User: My target is the NrtR DNA-binding winged helix domain-containing protein from a Dysgonomonas species.

Target sequence: MVNGEVYHPGFSLDCVIIGYHKNKILILLKKFLNKVWNLPGGFMLAEEKNADEAVKKILRSSIGSDVAFYKQFYLFSDIDREDIDLKKEHMRNTDHEGKEFYQQRFLTLGYYAFVRYEDIELPSNYKWFDWEELPPLYSDHKSIIERAIKLIRVIDEYIPIGYGMLPKKFTMTELRNIHEALHGTILDRRNFQRKVLSTGAVVKLDECKNVKTYPKPILFQYNLDKFNKLVPFL

Starting minibinder: MDEKFEKIFEEYLKEGKSLDDFEKEMEKLYDEFKEELLKNGFNEDSEEFKELLSDQADRAVDAIMEYEEALAKKKK

Co-folded model of the target and the binder:
Amino acid sequence: MVNGEVYHPGFSLDCVIIGYHKNKILILLKKFLNKVWNLPGGFMLAEEKNADEAVKKILRSSIGSDVAFYKQFYLFSDIDREDIDLKKEHMRNTDHEGKEFYQQRFLTLGYYAFVRYEDIELPSNYKWFDWEELPPLYSDHKSIIERAIKLIRVIDEYIPIGYGMLPKKFTMTELRNIHEALHGTILDRRNFQRKVLSTGAVVKLDECKNVKTYPKPILFQYNLDKFNKLVPFL
Amino acid sequence: MDEKFEKIFEEYLKEGKSLDDFEKEMEKLYDEFKEELLKNGFNEDSEEFKELLSDQADRAVDAIMEYEEALAKKKK
Repeated sequence: MVNGEVYHPGFSLDCVIIGYHKNKILILLKKFLNKVWNLPGGFMLAEEKNADEAVKKILRSSIGSDVAFYKQFYLFSDIDREDIDLKKEHMRNTDHEGKEFYQQRFLTLGYYAFVRYEDIELPSNYKWFDWEELPPLYSDHKSIIERAIKLIRVIDEYIPIGYGMLPKKFTMTELRNIHEALHGTILDRRNFQRKVLSTGAVVKLDECKNVKTYPKPILFQYNLDKFNKLVPFL
Repeated sequence: MDEKFEKIFEEYLKEGKSLDDFEKEMEKLYDEFKEELLKNGFNEDSEEFKELLSDQADRAVDAIMEYEEALAKKKK
């Protein structure tokens, strides 16, 4: 139907790709129609096994590498969610088969994903934005981002968020900085460390960070077996 | 420096010093570390200085939590 492929009609996938840099939670956006920013997204092939497989391809095509952690979180289905004027403009610039496909009412399945900012080399039409300083966004994409952040803040009360955004081995400072940026607040060091370690999802290593100063900072890592078991409850 | 840190921990635990006493020693080491950085020309407004202090504070918190746990085990 589109480029010789058949997609599930009226169904799309949109990814809130989240990174961390210099005390900011960052959202990856793509330029649409040279006018407006939107979430990296796409469609599910009629023959694809499930939505996760479609999103895996979308994420890889968007950032050039596999993403270790992504989750579906909500189906956005409001009848008035789409920007009618921009949709009409897009359809005017597509062929007959594209017009037939895009004229449909679209529901979109939201995903969030964590990536390491330092590992991503962006194509020219992509840009990182501070989640608190988002540009004007296509359709309901601002609402999609806001719901993802709200959900992640709730998850963080039970499972310390940071996996995928940190190097494999990290310091407590690095982990706490992400949490402070996520919540927009300063966290008590002792309470934070006690809470994080009590989950079993983050474990202290016998290793220290290679720096010249003493005493050297202790390194930590995620216990993936524990982390993955906790995530399904949310 | 890790040796100095471990030596203080072991000496305090052996002598049965309180958690408060250990916390005060960790604060002293933090203050000494900060003063050493300033003497070596670090800019206290730089991100590097702030990160080094934050890492040192976290190291102190870890040591305090370990000492508290060690004291609890000796009373069993």

Where is the site?

Expert: It spans target helices bearing Thr173, Arg176, Arg189, Arg190 and Arg194, a strand bearing Lys204, and the loop around Pro215. Residues numbered up to 76 here are the binder's, and higher ones the target's. All structures and outcomes are computed, with nothing measured.

User: Does p.Phe5Tyr/p.Met65Arg reduce the binder's predicted affinity?

Expert: Yes, sharply, so the starting design stays. Originally, binder Phe5 rests against target Pro215, and Met65 against Arg190, Gln193 and Arg194. The variant has no reliable placement. Another positive charge among those arginines may be repelled, but neither mutation is tested alone.

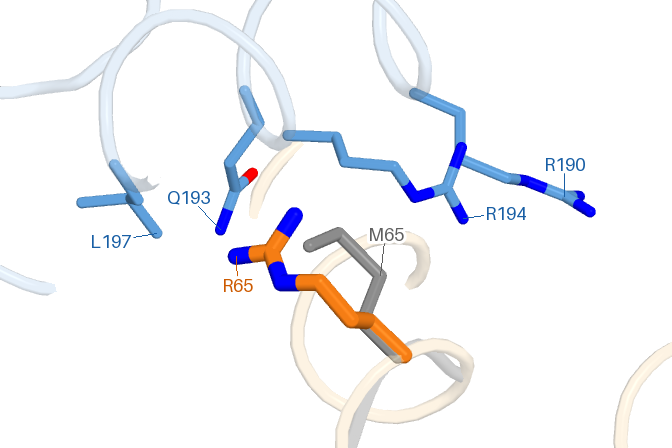
Binder p.Met65Arg, overlaid on the earlier pose near Arg190, Gln193 and Arg194, with the old side chain gray, the new one orange and target residues blue. Dashes in these pictures mark polar contacts in a single prediction; only those that persist from model to model count as bonds in the text.

User: Would ordering p.Asp58Asn give me a better binder?

Expert: No, a far worse one is predicted, and it is not kept. Asp58, in binder helix 3, touches Met172, hydrogen-bonds to Thr173 and forms salt bridges with Arg176 and Arg189. With asparagine, the docking becomes uncertain. The shape is similar, so the missing negative charge is the likely cause.

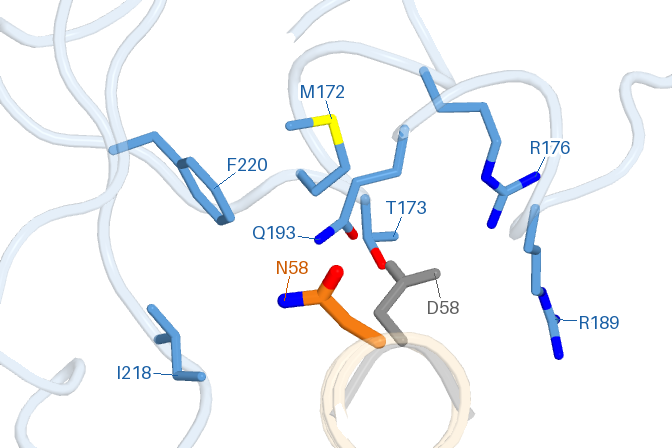
Binder p.Asp58Asn with target Met172, Thr173, Arg176 and Arg189.

User: Is p.Lys4Phe/p.Arg59Met predicted to bind more strongly?

Expert: Yes, it appears stronger and becomes the best design so far. Position 4 makes no lasting contact before or after. Arg59 meets target Pro215 and Ile218, while Met59 also reaches Lys216 and Pro217. A flexible, nonpolar chain plausibly suits this proline-rich loop, though credit belongs to the pair.

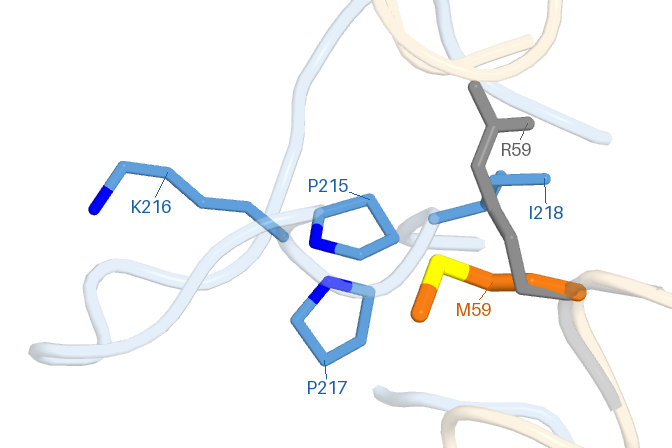
Binder p.Arg59Met beside target Pro215, Lys216, Pro217 and Ile218.

User: On that design, does p.Phe5Pro reduce affinity?

Expert: No, predicted affinity stays about level, so Phe5 remains. Proline gives up the ring's contact with target Pro215, while binder Asp2 shifts from Pro215 to Tyr214 and Leu52 meets Thr213. The ring's contact seems dispensable here.

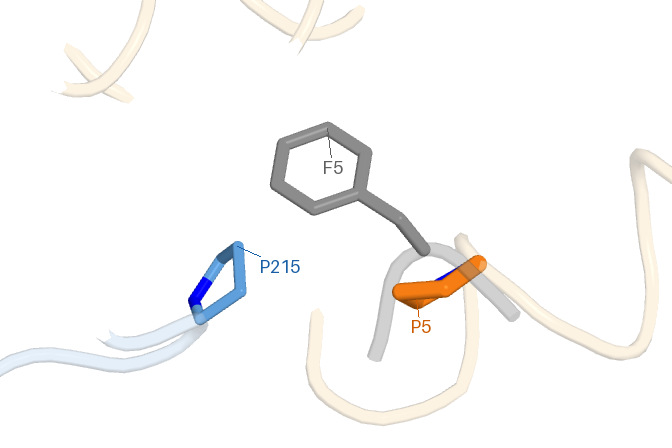
Binder p.Phe5Pro near target Pro215.

User: Would p.Asp2Glu be a better binder to order?

Expert: Yes, it is predicted to be better and is carried forward. In the binder's opening loop, Glu2 keeps the Pro215 contact but loses aspartate's hydrogen bond to the Lys216 backbone. Binder Phe4 gains contact with Tyr214, Phe33 with Pro215 and Leu52 with Thr213, which may outweigh that loss.

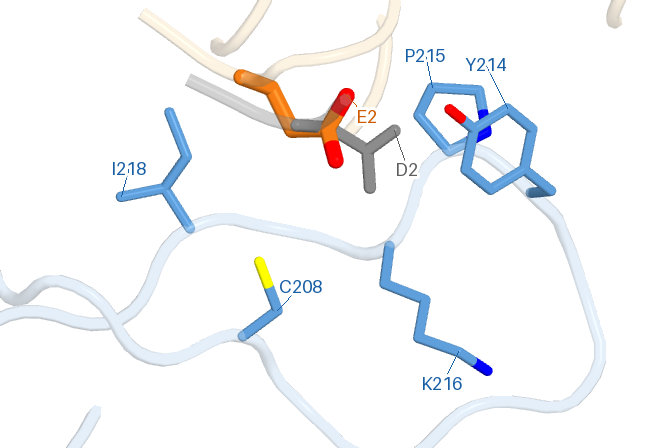
Binder p.Asp2Glu near target Tyr214, Pro215 and Lys216.

User: Is p.Glu2Ser expected to bind more strongly still?

Expert: Yes, it appears stronger and is now the best design so far. Glu2 lies against target Pro215, whereas Ser2 only grazes Pro215 and Ile218. Binder Phe33 and Leu52 also leave Thr213, so the contacts don't explain the gain.

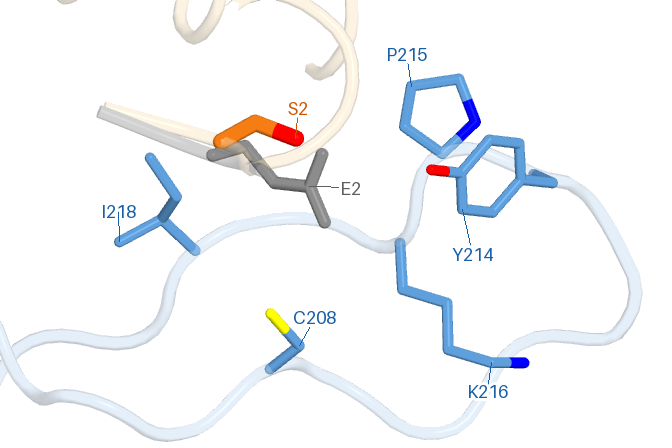
Binder p.Glu2Ser near target Pro215, Lys216 and Ile218.

User: Does p.Asp58Thr reduce affinity?

Expert: Yes, the predicted drop is large, so Asp58 stays. Threonine still touches target Met172 and hydrogen-bonds to Arg176, but the salt bridges and the bonds to Thr173 disappear. As with asparagine, a neutral polar group seems a poor substitute for a carboxylate between arginines.

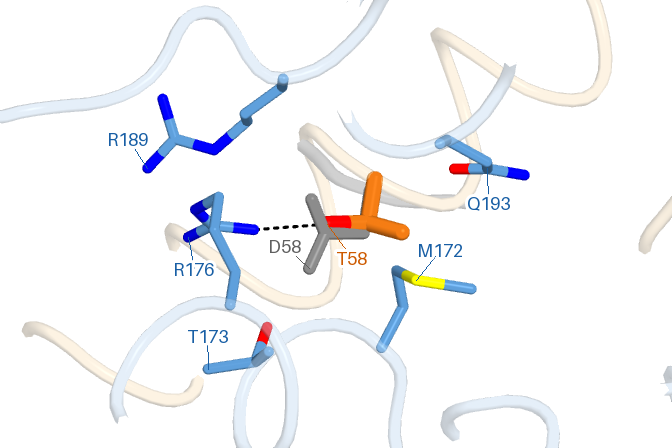
Binder p.Asp58Thr with target Met172, Thr173, Arg176 and Arg189.

User: Would ordering p.Glu36Gly/p.Met65Leu get me a better binder?

Expert: No, an equivalent one is predicted, and the pair is not kept. Position 36, in binder helix 2, has no consistent target contact either way. Leu65 covers Arg190, Gln193 and Arg194 just as methionine does, suggesting that either can nestle against the carbon stems of these side chains.

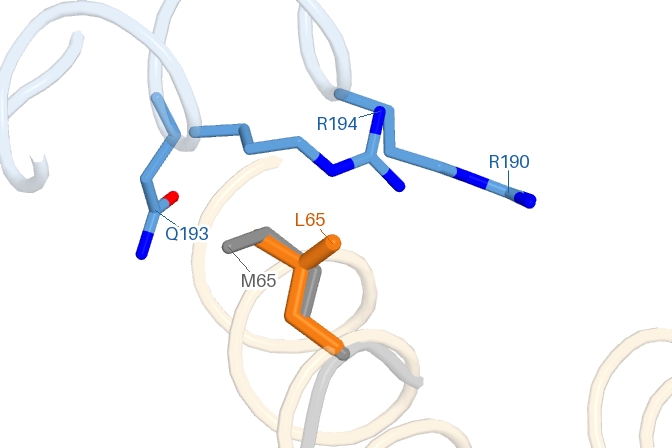
Binder p.Met65Leu against target Arg190, Gln193 and Arg194.

User: Is p.Glu69Asp predicted to bind more strongly?

Expert: No, it appears comparable, so Glu69 stays. Glutamate has no stable partner there, while aspartate forms a salt bridge with target Arg194. An exposed ion pair at the rim may add little, since water competes for both charges.

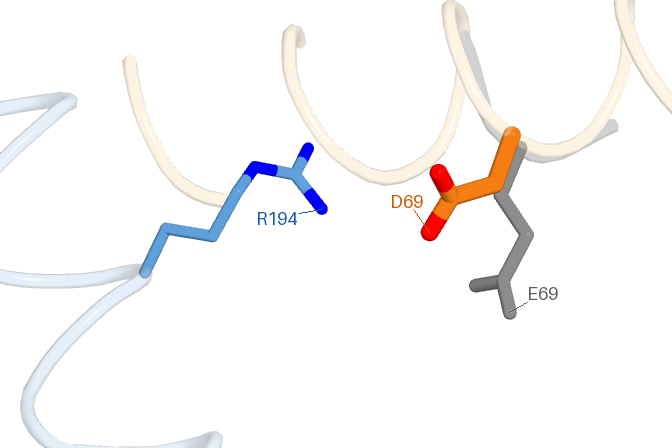
Binder p.Glu69Asp near target Arg194.

User: Does p.Glu3Thr weaken binding?

Expert: No, modelled affinity is about unchanged, and Glu3 remains. Both residues only brush target Tyr214 from binder helix 1, so probably little is at stake.

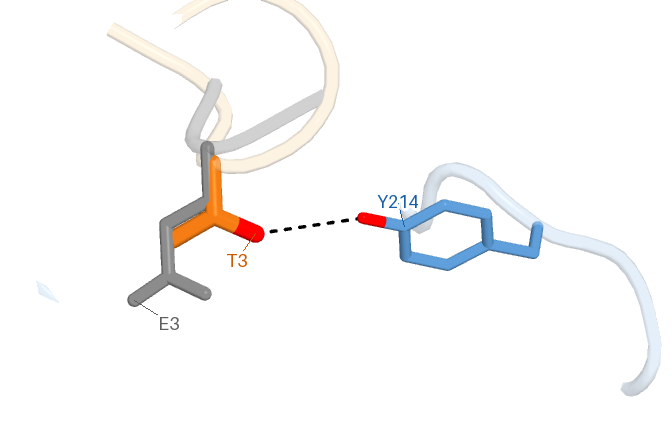
Binder p.Glu3Thr near target Tyr214.

User: Would p.Gln56Met give me a better binder?

Expert: No, it is predicted to be equivalent and is set aside. Glutamine and methionine both lean on target Pro215, so a less polar side chain apparently adds nothing here.

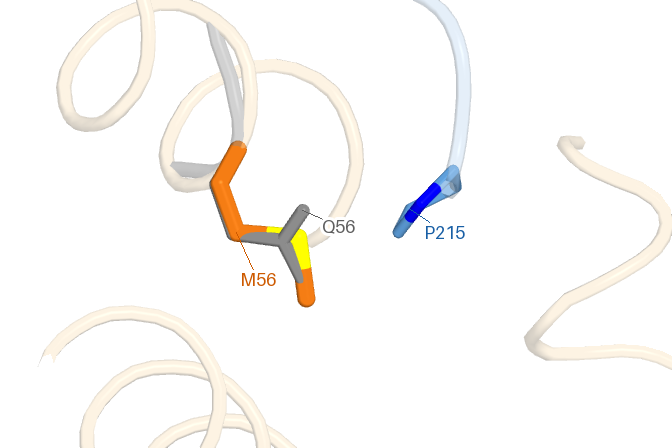
Binder p.Gln56Met beside target Pro215.

User: Is p.Ser2Asp/p.Phe42Tyr expected to bind more strongly?

Expert: No, it appears weaker and is dropped. Asp2 makes fuller contact with target Pro215 than serine does, while Tyr42, in a binder loop, loosens phenylalanine's contact with Thr213. The decline fits the earlier gains on replacing Asp2, but tyrosine could also contribute.

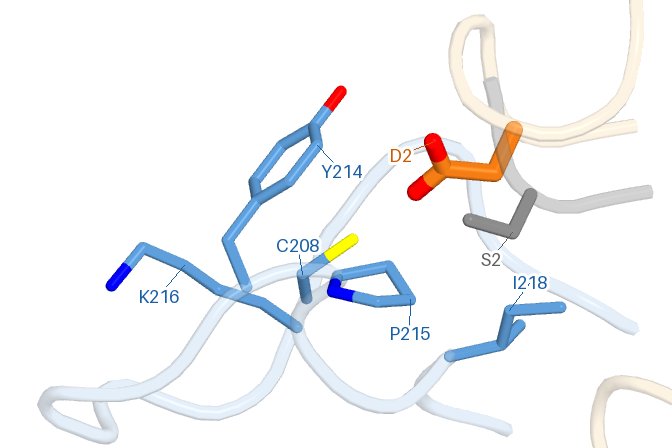
Binder p.Ser2Asp near target Pro215, Lys216 and Ile218.

User: Does p.Glu51Asp/p.Asp62Val reduce affinity?

Expert: Yes, greatly in the prediction, so neither is kept. The shorter Asp51 escapes the like charge of target Glu174 but loses the salt bridge to Lys209. Val62 gives up aspartate's hydrogen bond to Gln193 and salt bridge to Lys204, and only skims Ile218. Losing these polar partners probably hurts, though each mutation's share is unknown.

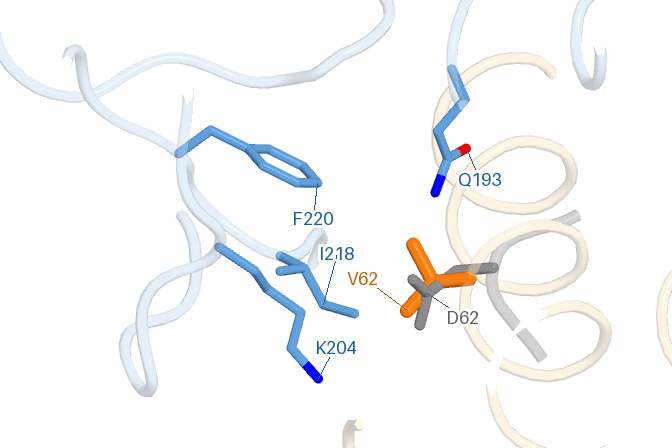
Binder p.Asp62Val with target Gln193, Lys204, Ile218 and Phe220.

User: Would ordering p.Ser54Thr/p.Val61Gln give me a better binder?

Expert: No, a much worse one is predicted, and it is discarded. Binder Ser54 hydrogen-bonds to target Thr173, Arg176 and Arg189, while Val61 sits against Arg189 and Arg190. The variant finds no convincing binding position. Threonine's extra methyl might crowd that network, or glutamine might spoil valine's snug fit, but the trial cannot separate them.

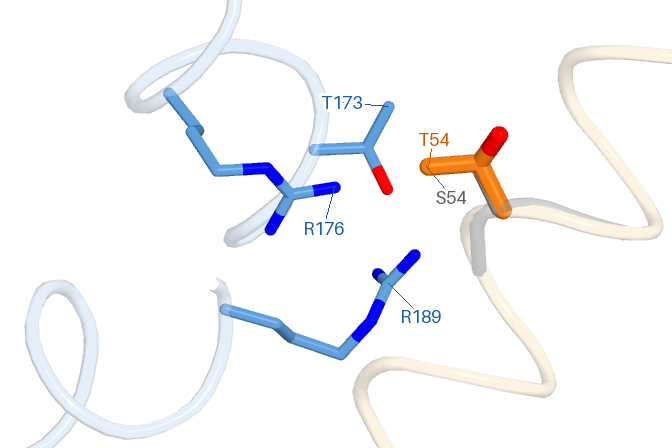
Binder p.Ser54Thr with target Thr173, Arg176 and Arg189.

User: Is p.Gln56His predicted to bind more strongly?

Expert: No, it appears comparable, so Gln56 stays. Histidine keeps the contact with target Pro215, and binder Phe33 regains Thr213. Together with the methionine result, this suggests a tolerant position.

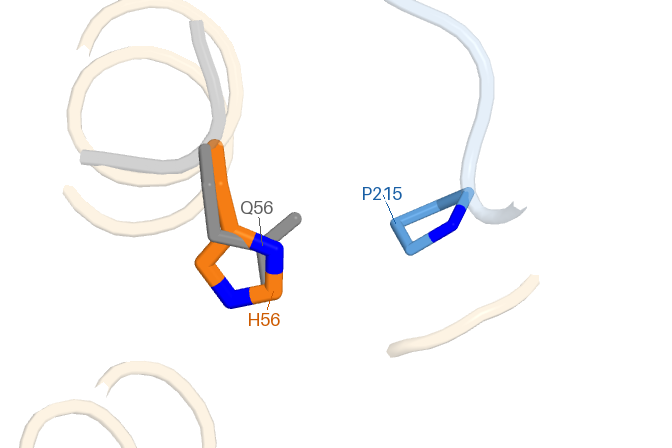
Binder p.Gln56His beside target Pro215.

User: Which design is best overall?

Expert: The one carrying p.Asp2Ser/p.Lys4Phe/p.Arg59Met. It is predicted to bind far better than the start, with a confidently modelled interface.

Final sequence: MSEFFEKIFEEYLKEGKSLDDFEKEMEKLYDEFKEELLKNGFNEDSEEFKELLSDQADMAVDAIMEYEEALAKKKK

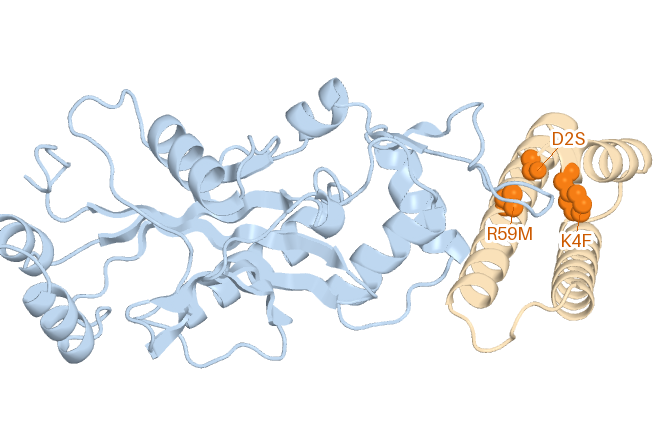
The whole final complex, with the target pale blue, the binder pale orange and side chains that differ from the start as orange spheres.

User: What does this target want from a binder?

Expert: The predictions favor an interface carried by binder helix 3, with acidic groups facing the target's positive charges. The clearest need is Asp58, between Arg176 and Arg189, where both neutral replacements fare badly. They also favor keeping small, polar Ser54, compact Val61, and acidic Glu51 and Asp62 opposite Lys209 and Lys204, although that evidence comes from paired mutations. Position 65 accepts methionine or leucine, while arginine there is suspect.

Along the target's Tyr214 to Ile218 loop, the predictions favor nonpolar Phe4 and Met59, introduced together, and serine over either acid at position 2. Positions 3, 5, 56 and 69 tolerate the single changes tried, without predicted gain. Above all, avoid removing the charge at 58, and be wary of disturbing the polar network around it.